Biochemist: The target is a DUF2783 domain-containing protein from Cyanobacteriota.

Its sequence: MTTQAQISPQTDAYYSLIDQLLQCPSGSEPELLNQHRDLLDLQFVQTLLQVAAMLAHQDQQEASQFLVFIARELAQQLKASAQAVTNAE

The starting binder: SLEKKLKIIEFAIDLIEIALSGKGEEEFQKKLKEFKSFVESLPGIDKKKVEKTFESLGEMMKDGKPPEDYEIIINLVEFLEELLSLIENA

The predicted pose of the binder on its target:
């Protein structure tokens, strides 16, 4: 049975974007995320939380909390987008 | 269903933020109860697996002590993944 632990090209892109989010200047996150809209899906939100858990385990609380904040913002955007598709005619 | 998965993720984030804020176990248990009720209301859900999953999370809090550092985040993320798998198979 194949595990979900294998690295895919998209998973590698998720980690790269997270690394960029951690390094980018405060306030530039919306532009960075907009440049990578194709990556901003449910799996990315889950990946954000997984990395936040790892950072918390490594005692990097500020970075962990930052990724949790991003995850919440993206989850709300995905929910709004899902409702907009439902309303499209 | 994406909307249901997103709501589960939002509940998990709410629990993480409560744990990190130090708001206390009462607020955490209240949100956990709301979360469990939502999951149990989902059509086709295996309620025995849901009960077992939420019981495991409750055991982490059973000591009456908050988990040290960010063990709660790690466990909530694993718990989230298990729940999403359950609704995927429902």
């Amino acid at each position: 049975m194949t595990t979900q632990a294998q690295i895919s090209p998209q998973t590698d892109a998720y980690y790269s974007l997270i690394d960029q989010l951690l390094q980018c200047p405060s306030g530039s996150e919306p532009e960075l995320l907009n440049q990578h809209r194709d990556l901003l899906d449910l799996q990315f939100v889950q990946t954000l939380l997984q990395v936040a858990a790892m950072l918390a385990h490594q005692d990097q609380q500020e970075a962990s909390q930052f990724l949790v904040f991003i995850a919440r913002e993206l989850a709300q955007q995905l929910k709004a987008s899902a409702q907009a598709v439902t309303n499209a005619e | 269903s994406l909307e249901k998965k997103l709501k589960i993720i939002e509940f998990a984030i709410d629990l993480i933020e409560i744990a990190l804020s130090g708001k206390g176990e009462e607020e955490f248990q209240k949100k956990l109860k709301e979360f469990k009720s939502f999951v149990e209301s989902l059509p086709g859900i295996d309620k025995k697996k849901v009960e077992k999953t939420f019981e495991s999370l409750g055991e982490m809090m059973k000591d009456g002590k908050p988990p040290e550092d960010y063990e709660i985040i790690i466990n909530l993320v694993e718990f989230l993944e298990e729940l999403l798998s359950l609704i995927e198979n429902a």

Structural biologist: Every structure and outcome here is a computed prediction, not a measurement.

Biochemist: The first mutant has asparagine in place of Asp14, on binder helix 1, where aspartate forms a salt bridge with target Arg72. What happens?

Structural biologist: It ranks worse than the starting design. Asn14 still hydrogen-bonds to Arg72, but a neutral amide is probably a poorer partner for that positive charge.

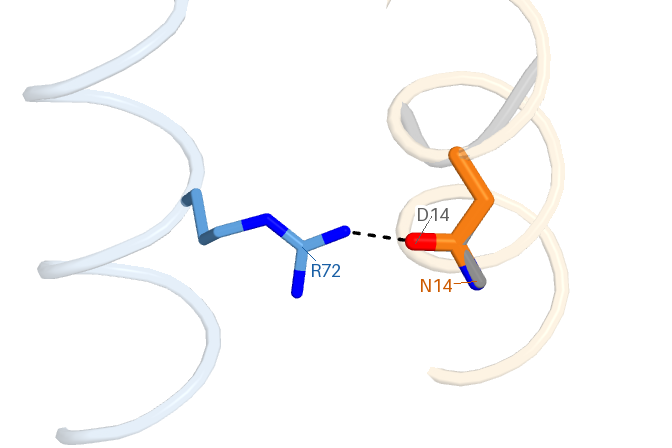
Asparagine (orange) in place of Asp14 (gray), beside target Arg72 (blue). Throughout, dashed lines are the polar contacts of just the one model drawn; a bond that most other predictions lack is treated as absent in the text.

Biochemist: What about tyrosine in place of Ile9, which rests against target Leu42 and Val45 from helix 1?

Structural biologist: The predicted effect is negative. Tyr9 keeps both contacts, reaches target Leu49 and hydrogen-bonds to target Gln46, but binder Leu84 loses Gln46. The larger ring may crowd this patch.

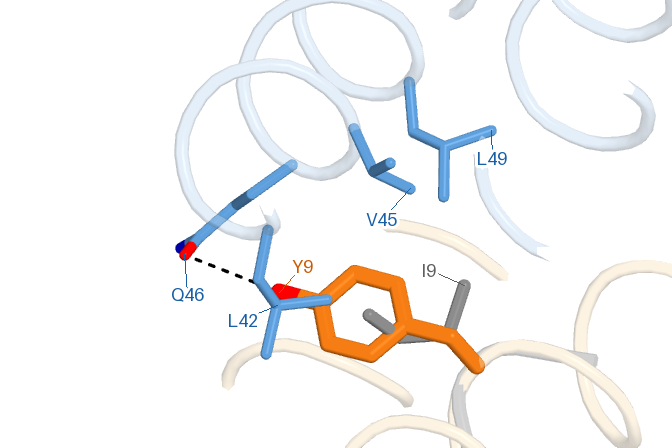
Tyrosine in place of Ile9, with target Leu42, Val45, Gln46 and Leu49.

Biochemist: Next come tryptophan in place of both Leu2 and Asp14, and isoleucine in place of Val77 on helix 4. On the target, Leu2 touches Leu42, Asp14 pairs with Arg72, and Val77 meets Leu49 and Gln50.

Structural biologist: This mutant ranks far worse, and its position on the target is uncertain. Losing the salt bridge may contribute, though the edits cannot be separated.

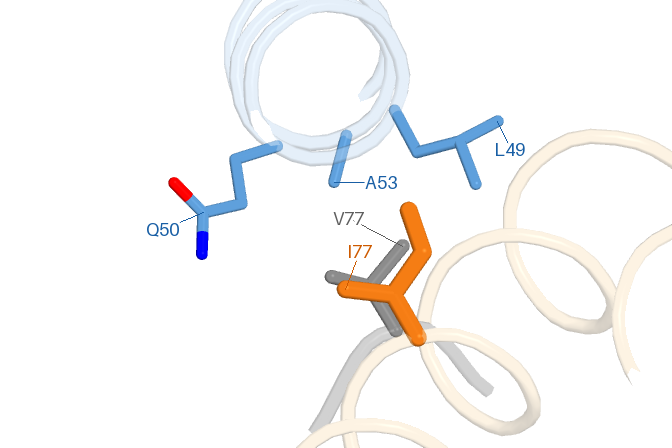
Isoleucine in place of Val77, near target Leu49, Gln50 and Ala53.

Biochemist: And methionine in place of Glu3, valine in place of Leu6 and phenylalanine in place of Asp14, all on helix 1? Glu3 grazes target Gln83, Leu6 nestles among target Leu42, Ala75, Leu78 and Lys79, and Asp14 has its bridge.

Structural biologist: That is computed to be strongly unfavorable, with no reliable arrangement of the complex. Valine may underfill the leucine's site, and phenylalanine cannot balance the charge of target Arg72.

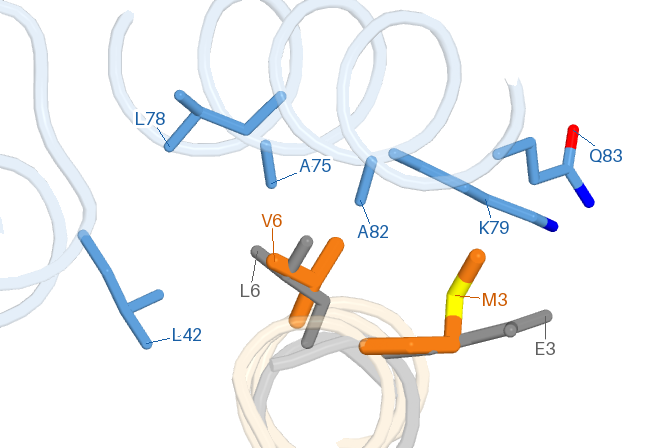
Valine in place of Leu6 and methionine in place of Glu3, with target Leu42, Leu78, Lys79 and Gln83.

Biochemist: Consider glycine in place of Leu6, proline in place of Glu10, methionine in place of Ile13 and arginine in place of Glu81. Leu6 fills that same site, Glu10 pairs with target Lys79, and Ile13 contacts target Leu49, Ala71 and Arg72. From helix 4, Glu81 hydrogen-bonds to target Gln50.

Structural biologist: It is expected to be a much weaker binder, and its contacts cannot be trusted. Glycine and proline both tend to destabilize helices, so helix 1 may suffer.

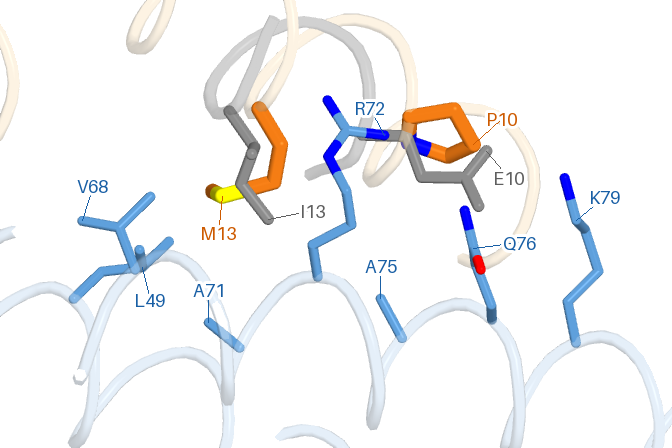
Methionine in place of Ile13 and proline in place of Glu10, overlaid on the earlier design's pose by target Leu49, Arg72 and Lys79.

Biochemist: What does leucine in place of Glu3 do, where glutamate only brushes target Gln83?

Structural biologist: It ranks better and becomes the best design so far, so later mutants build on it. Leu3 lies against target Lys79 and Ala82, probably suiting the lysine's hydrocarbon stem and the alanine's methyl group. Elsewhere, binder Ile74 gains target Ala56, while binder Ile9, Ile16 and Ile73 give up some packing.

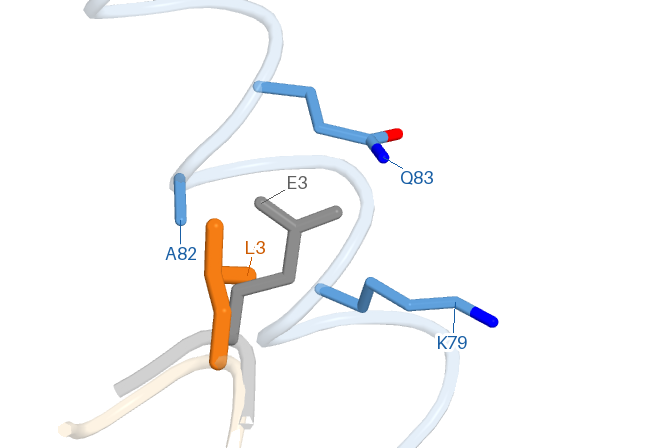
Leucine in place of Glu3, with target Lys79, Ala82 and Gln83.

Biochemist: How about glutamine in place of Asp63, asparagine in place of Glu81 and isoleucine in place of Leu84? Asp63 is a loop residue without a steady target partner, Glu81 bonds to target Gln50, and Leu84 touches target Gln46.

Structural biologist: The predicted effect is strongly negative. Gln63 finds no lasting contact and Ile84 keeps Gln46, while Asn81 switches its hydrogen bond to Gln46. Abandoning Gln50 may be costly, though binder Leu20 also loses target Gln65.

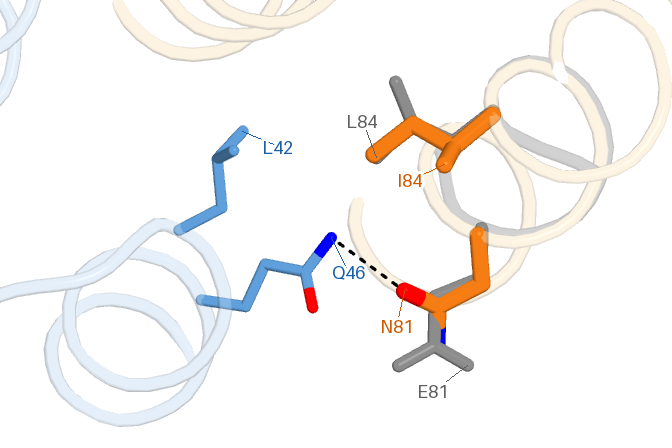
Asparagine in place of Glu81 and isoleucine in place of Leu84, near target Leu42 and Gln46, with the old binder overlaid on the new pose.

Biochemist: And asparagine in place of Gln29, on helix 2, which has no consistent contact with the target?

Structural biologist: It ranks worse. Asn29 has none either, and binder Ile9 regains target Leu42, so the contacts do not explain the result.

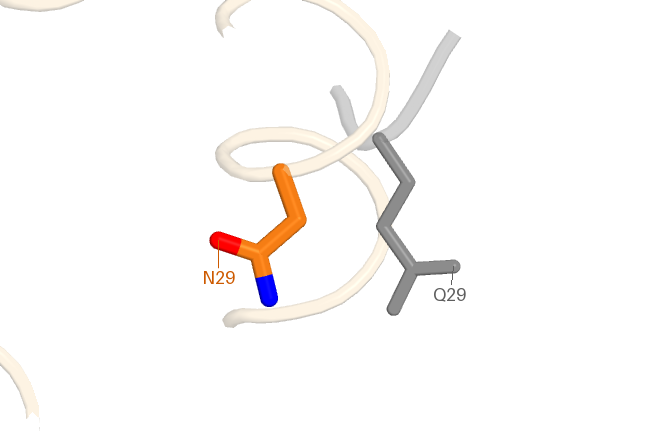
Asparagine in place of Gln29, with no target residue near enough to show.

Biochemist: Take serine in place of Asp69, leucine in place of Ile74 and phenylalanine in place of Val77. Loop residue Asp69 touches target Gln61, with a backbone hydrogen bond. On helix 4, Ile74 meets target Ala56 and His57, and Val77 now meets target Leu49 and Ala53.

Structural biologist: The combination is computed to be unfavorable. Ser69 hydrogen-bonds to Gln61, but Leu74 shifts to Ala53 and Phe77 to target Gln50, which loses its bond to binder Glu81. The new shapes may fit this alanine-rich surface less snugly.

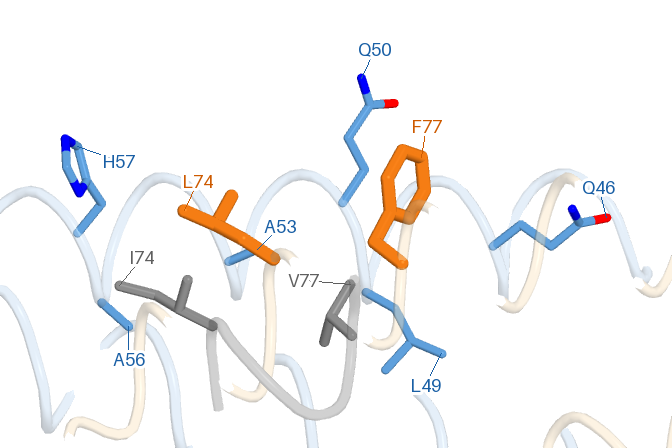
Phenylalanine in place of Val77 and leucine in place of Ile74, with target Leu49, Gln50, Ala53, Ala56 and His57.

Biochemist: What of glutamine in place of Glu17, tryptophan in place of Ile74 and arginine in place of Glu81? Glu17 forms another salt bridge from helix 1 to target Arg72, Ile74 covers target Ala56 and His57, and Glu81 holds target Gln50.

Structural biologist: This ranks far worse. Gln17 only skims target Val68 and Arg72, Arg81 hardly meets Gln50, and Trp74 moves onto target Ala53 and Met54. The lost polar pairings and the added bulk could each contribute.

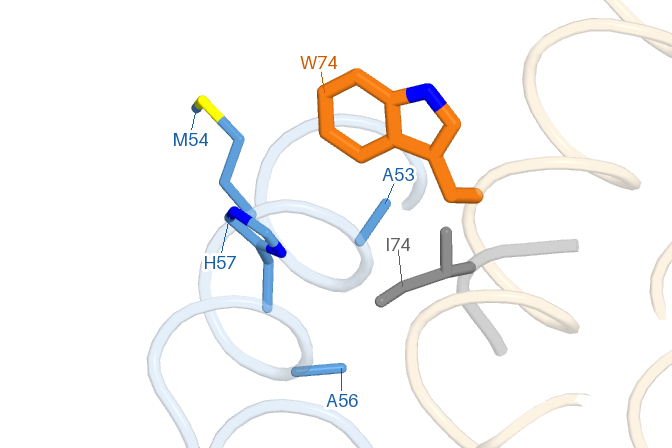
Tryptophan in place of Ile74, with target Ala53, Met54, Ala56 and His57.

Biochemist: Now phenylalanine in place of Ile16, a helix 1 residue in faint contact with target Val68?

Structural biologist: The mutant is expected to be a weaker binder. Phe16 settles against target Leu49 and Val68, but binder Tyr70, Ile73 and Ile74 all lose target Ala56. In these surroundings, the ring may nudge helix 4 out of position.

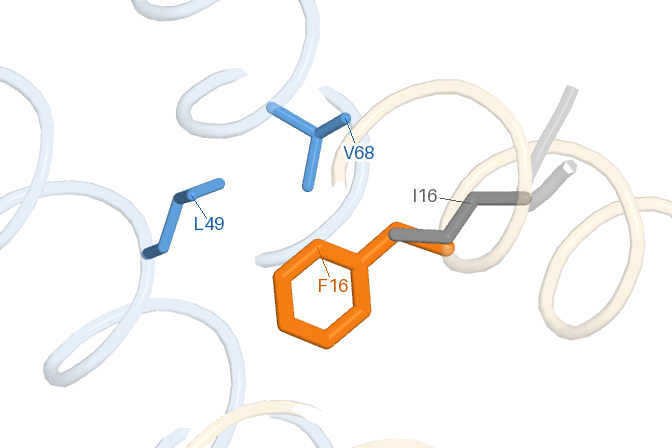
Phenylalanine in place of Ile16, with target Leu49 and Val68.

Biochemist: Another mutant has methionine in place of Leu3, proline in place of Leu20, alanine in place of Asp69 and methionine in place of Leu84. The old target partners are Lys79 and Ala82 for Leu3, Gln65 for Leu20, Gln61 for Asp69 and Gln46 for Leu84.

Structural biologist: Its predicted effect is negative. Met3 keeps its partners and adds target Gln83, but Pro20 and Ala69 make no steady contact, and Met84 merely grazes target Leu42 and Gln46. Those losses plausibly outweigh the gains.

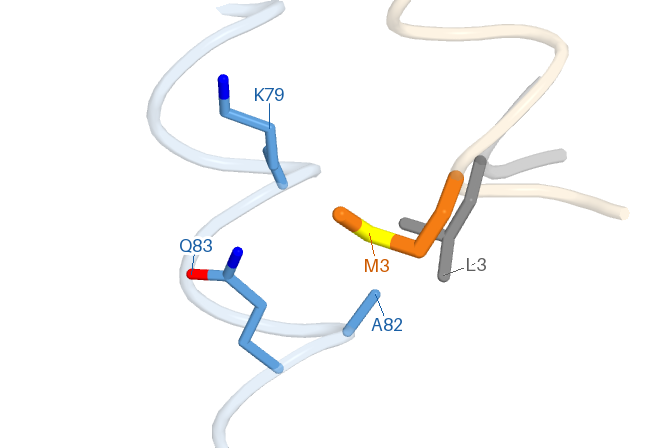
Methionine in place of Leu3, with target Lys79, Ala82 and Gln83.

Biochemist: What about alanine in place of Ile9, valine in place of Ala12 and methionine in place of Ile73? Ile9 touches target Val45, Ala12 on the same helix has no regular target partner, and Ile73 touches target Ala56.

Structural biologist: Together they are computed to be favorable, and join Leu3 in the best design so far. Met73 lies across target Ala52 and Ala53, Ala9 just brushes target Leu42, and Val12 still lacks a partner. Binder Ile16, Tyr70 and Val77 gain packing while binder Leu2 and Leu6 lose some. The helices may settle differently, but no single edit can take the credit.

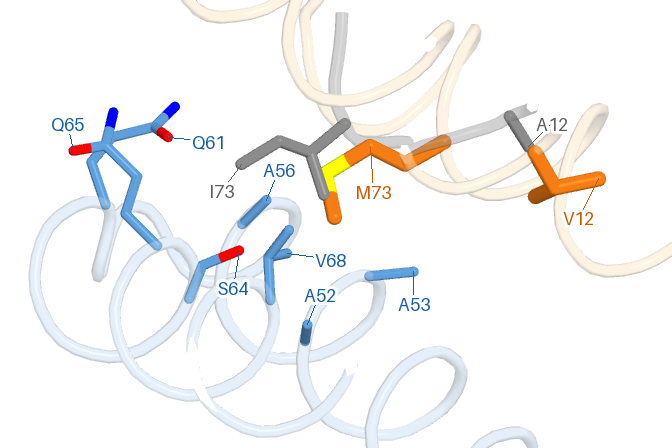
Methionine in place of Ile73 and valine in place of Ala12, with target Ala52, Ala53, Ala56 and Val68.

Biochemist: And asparagine in place of Glu81 on its own, at the hydrogen bond to target Gln50?

Structural biologist: It ranks worse than the best design so far. Asn81 again bonds to target Gln46 instead, which suggests that glutamate's reach or charge matters for holding Gln50.

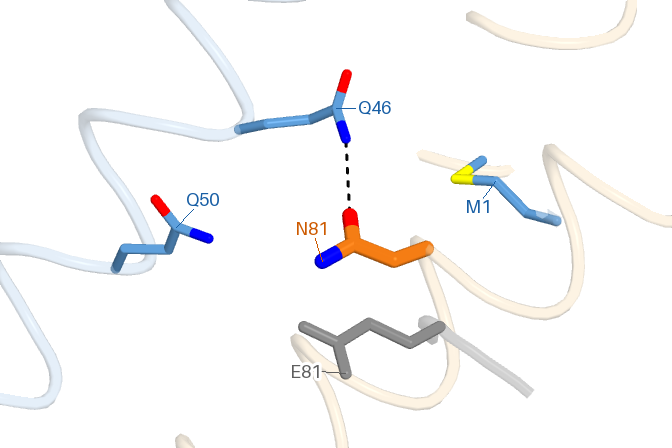
Asparagine in place of Glu81, with target Met1, Gln46 and Gln50.

Biochemist: Suppose there is aspartate in place of Glu17, isoleucine in place of Leu80 and arginine in place of Glu81. Glu17 pairs with target Arg72, Leu80 skims target Gln46 and Leu49 from helix 4, and Glu81 bonds to target Gln50.

Structural biologist: A much weaker binder is expected. Asp17 retains the salt bridge, and Ile80 leans on Gln46 as binder Leu84 leaves it. Arg81 loses the hydrogen bond, a likely contributor, though the edit is not isolated here.

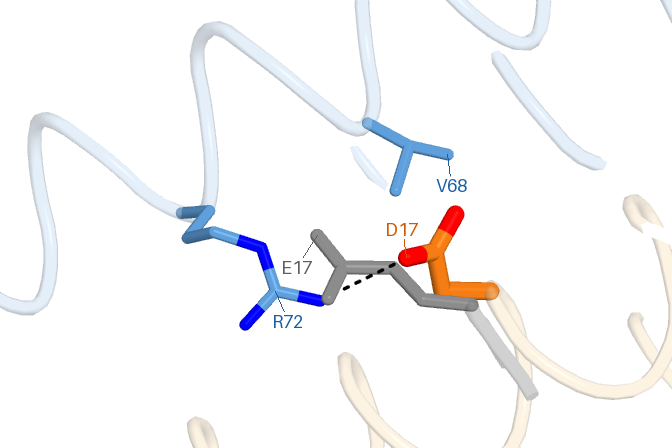
Aspartate in place of Glu17, with target Val68 and Arg72.

Biochemist: Then there is glutamate in place of Lys5, isoleucine in place of Leu6, aspartate in place of Glu10 and valine in place of Leu80. On the target, Lys5 touches Leu42, Leu6 meets Leu78 and Lys79, Glu10 pairs with Lys79, and Leu80 grazes Gln46 and Leu49.

Structural biologist: The set is computed to be highly unfavorable, leaving no dependable placement to read contacts from. Perhaps the shorter acid and isoleucine's branch near the backbone fit poorly around Lys79.

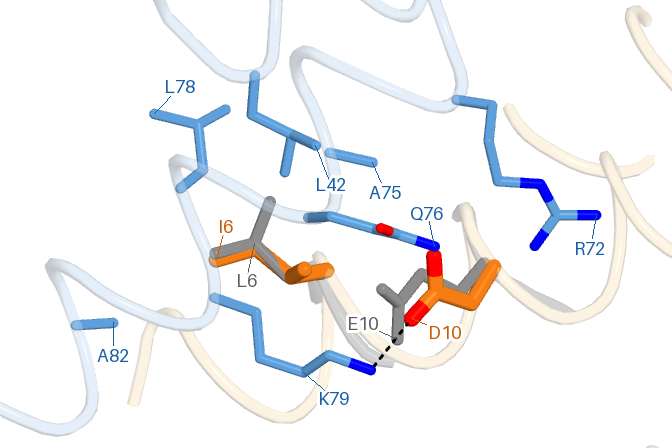
Isoleucine in place of Leu6 and aspartate in place of Glu10, with target Leu42, Ala75, Leu78 and Lys79.

Biochemist: What happens with phenylalanine in place of Ile16, arginine in place of Tyr70, isoleucine in place of Leu84 and serine in place of Ala90? Ile16 touches target Val68, Tyr70 on helix 4 covers target Ala56 and His57, and Leu84 meets target Leu42 and Gln46. Ala90, at the binder's tail, has no steady partner.

Structural biologist: This mutant ranks better, and its edits are kept. Phe16 spans target Leu49, Ala52, Ala53 and Val68. Arg70 preserves the tyrosine's contacts and hydrogen-bonds to target Gln61, which also gains a backbone bond with binder Leu20. Ile84 keeps the same partners, and Ser90 has none. Since Phe16 alone is unfavorable in the earlier design, it may depend on its new neighbors, or the other edits may supply the gain.

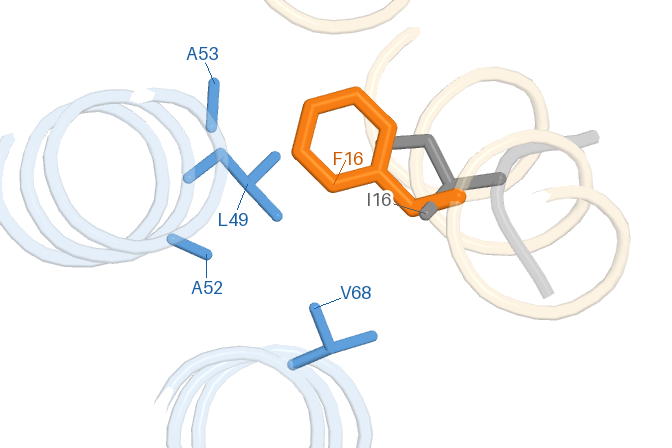
Phenylalanine in place of Ile16, with target Leu49, Ala52, Ala53 and Val68.

Biochemist: Which design is best overall?

Structural biologist: That one, which ranks far better than the start. It carries Leu3, Ala9, Val12, Phe16, Arg70, Met73, Ile84 and Ser90, and its interface is predicted with confidence.

Its sequence: SLLKKLKIAEFVIDLFEIALSGKGEEEFQKKLKEFKSFVESLPGIDKKKVEKTFESLGEMMKDGKPPEDREIMINLVEFLEELISLIENS

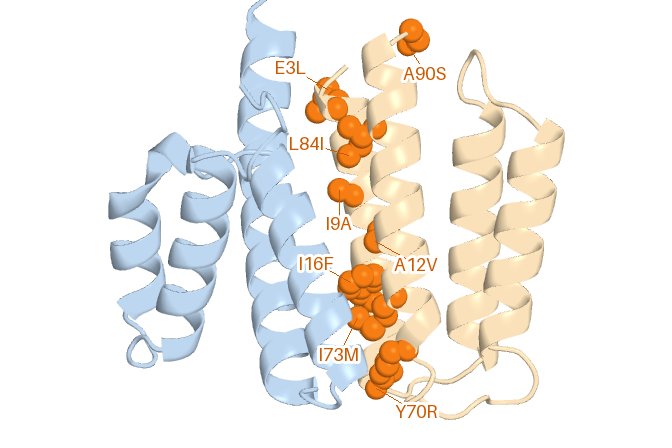
The final complex, with the target pale blue, the binder pale orange and side chains that differ from the start as orange spheres.

Biochemist: So what does this target want from a binder?

Structural biologist: The predictions favor a hydrophobic face on helices 1 and 4, edged by polar pairings. They favor acids at binder positions 14 and 17 for target Arg72, and at 10 for target Lys79, with glutamate at 81 for target Gln50. Single edits support Asp14 and Glu81 most directly, along with leucine at 3 against target Lys79 and Ala82.

In the modelled interface, binder Leu6 covers target Leu78, while binder Ile13, Phe16 and Val77 surround target Leu49. Binder Met73 and Ile74 cover target Ala53, Ala56 and His57, and binder Leu20 and Arg70 hold target Gln61. The support for Phe16, Arg70 and Met73 comes only from combinations.

The predictions argue against removing those acids and, less directly, against proline or glycine in helix 1. Aromatic rings at binder positions 9, 74 and 77 appear only in mutants that rank worse. Extra contacts from a larger side chain seem not to pay when its neighbors lose theirs.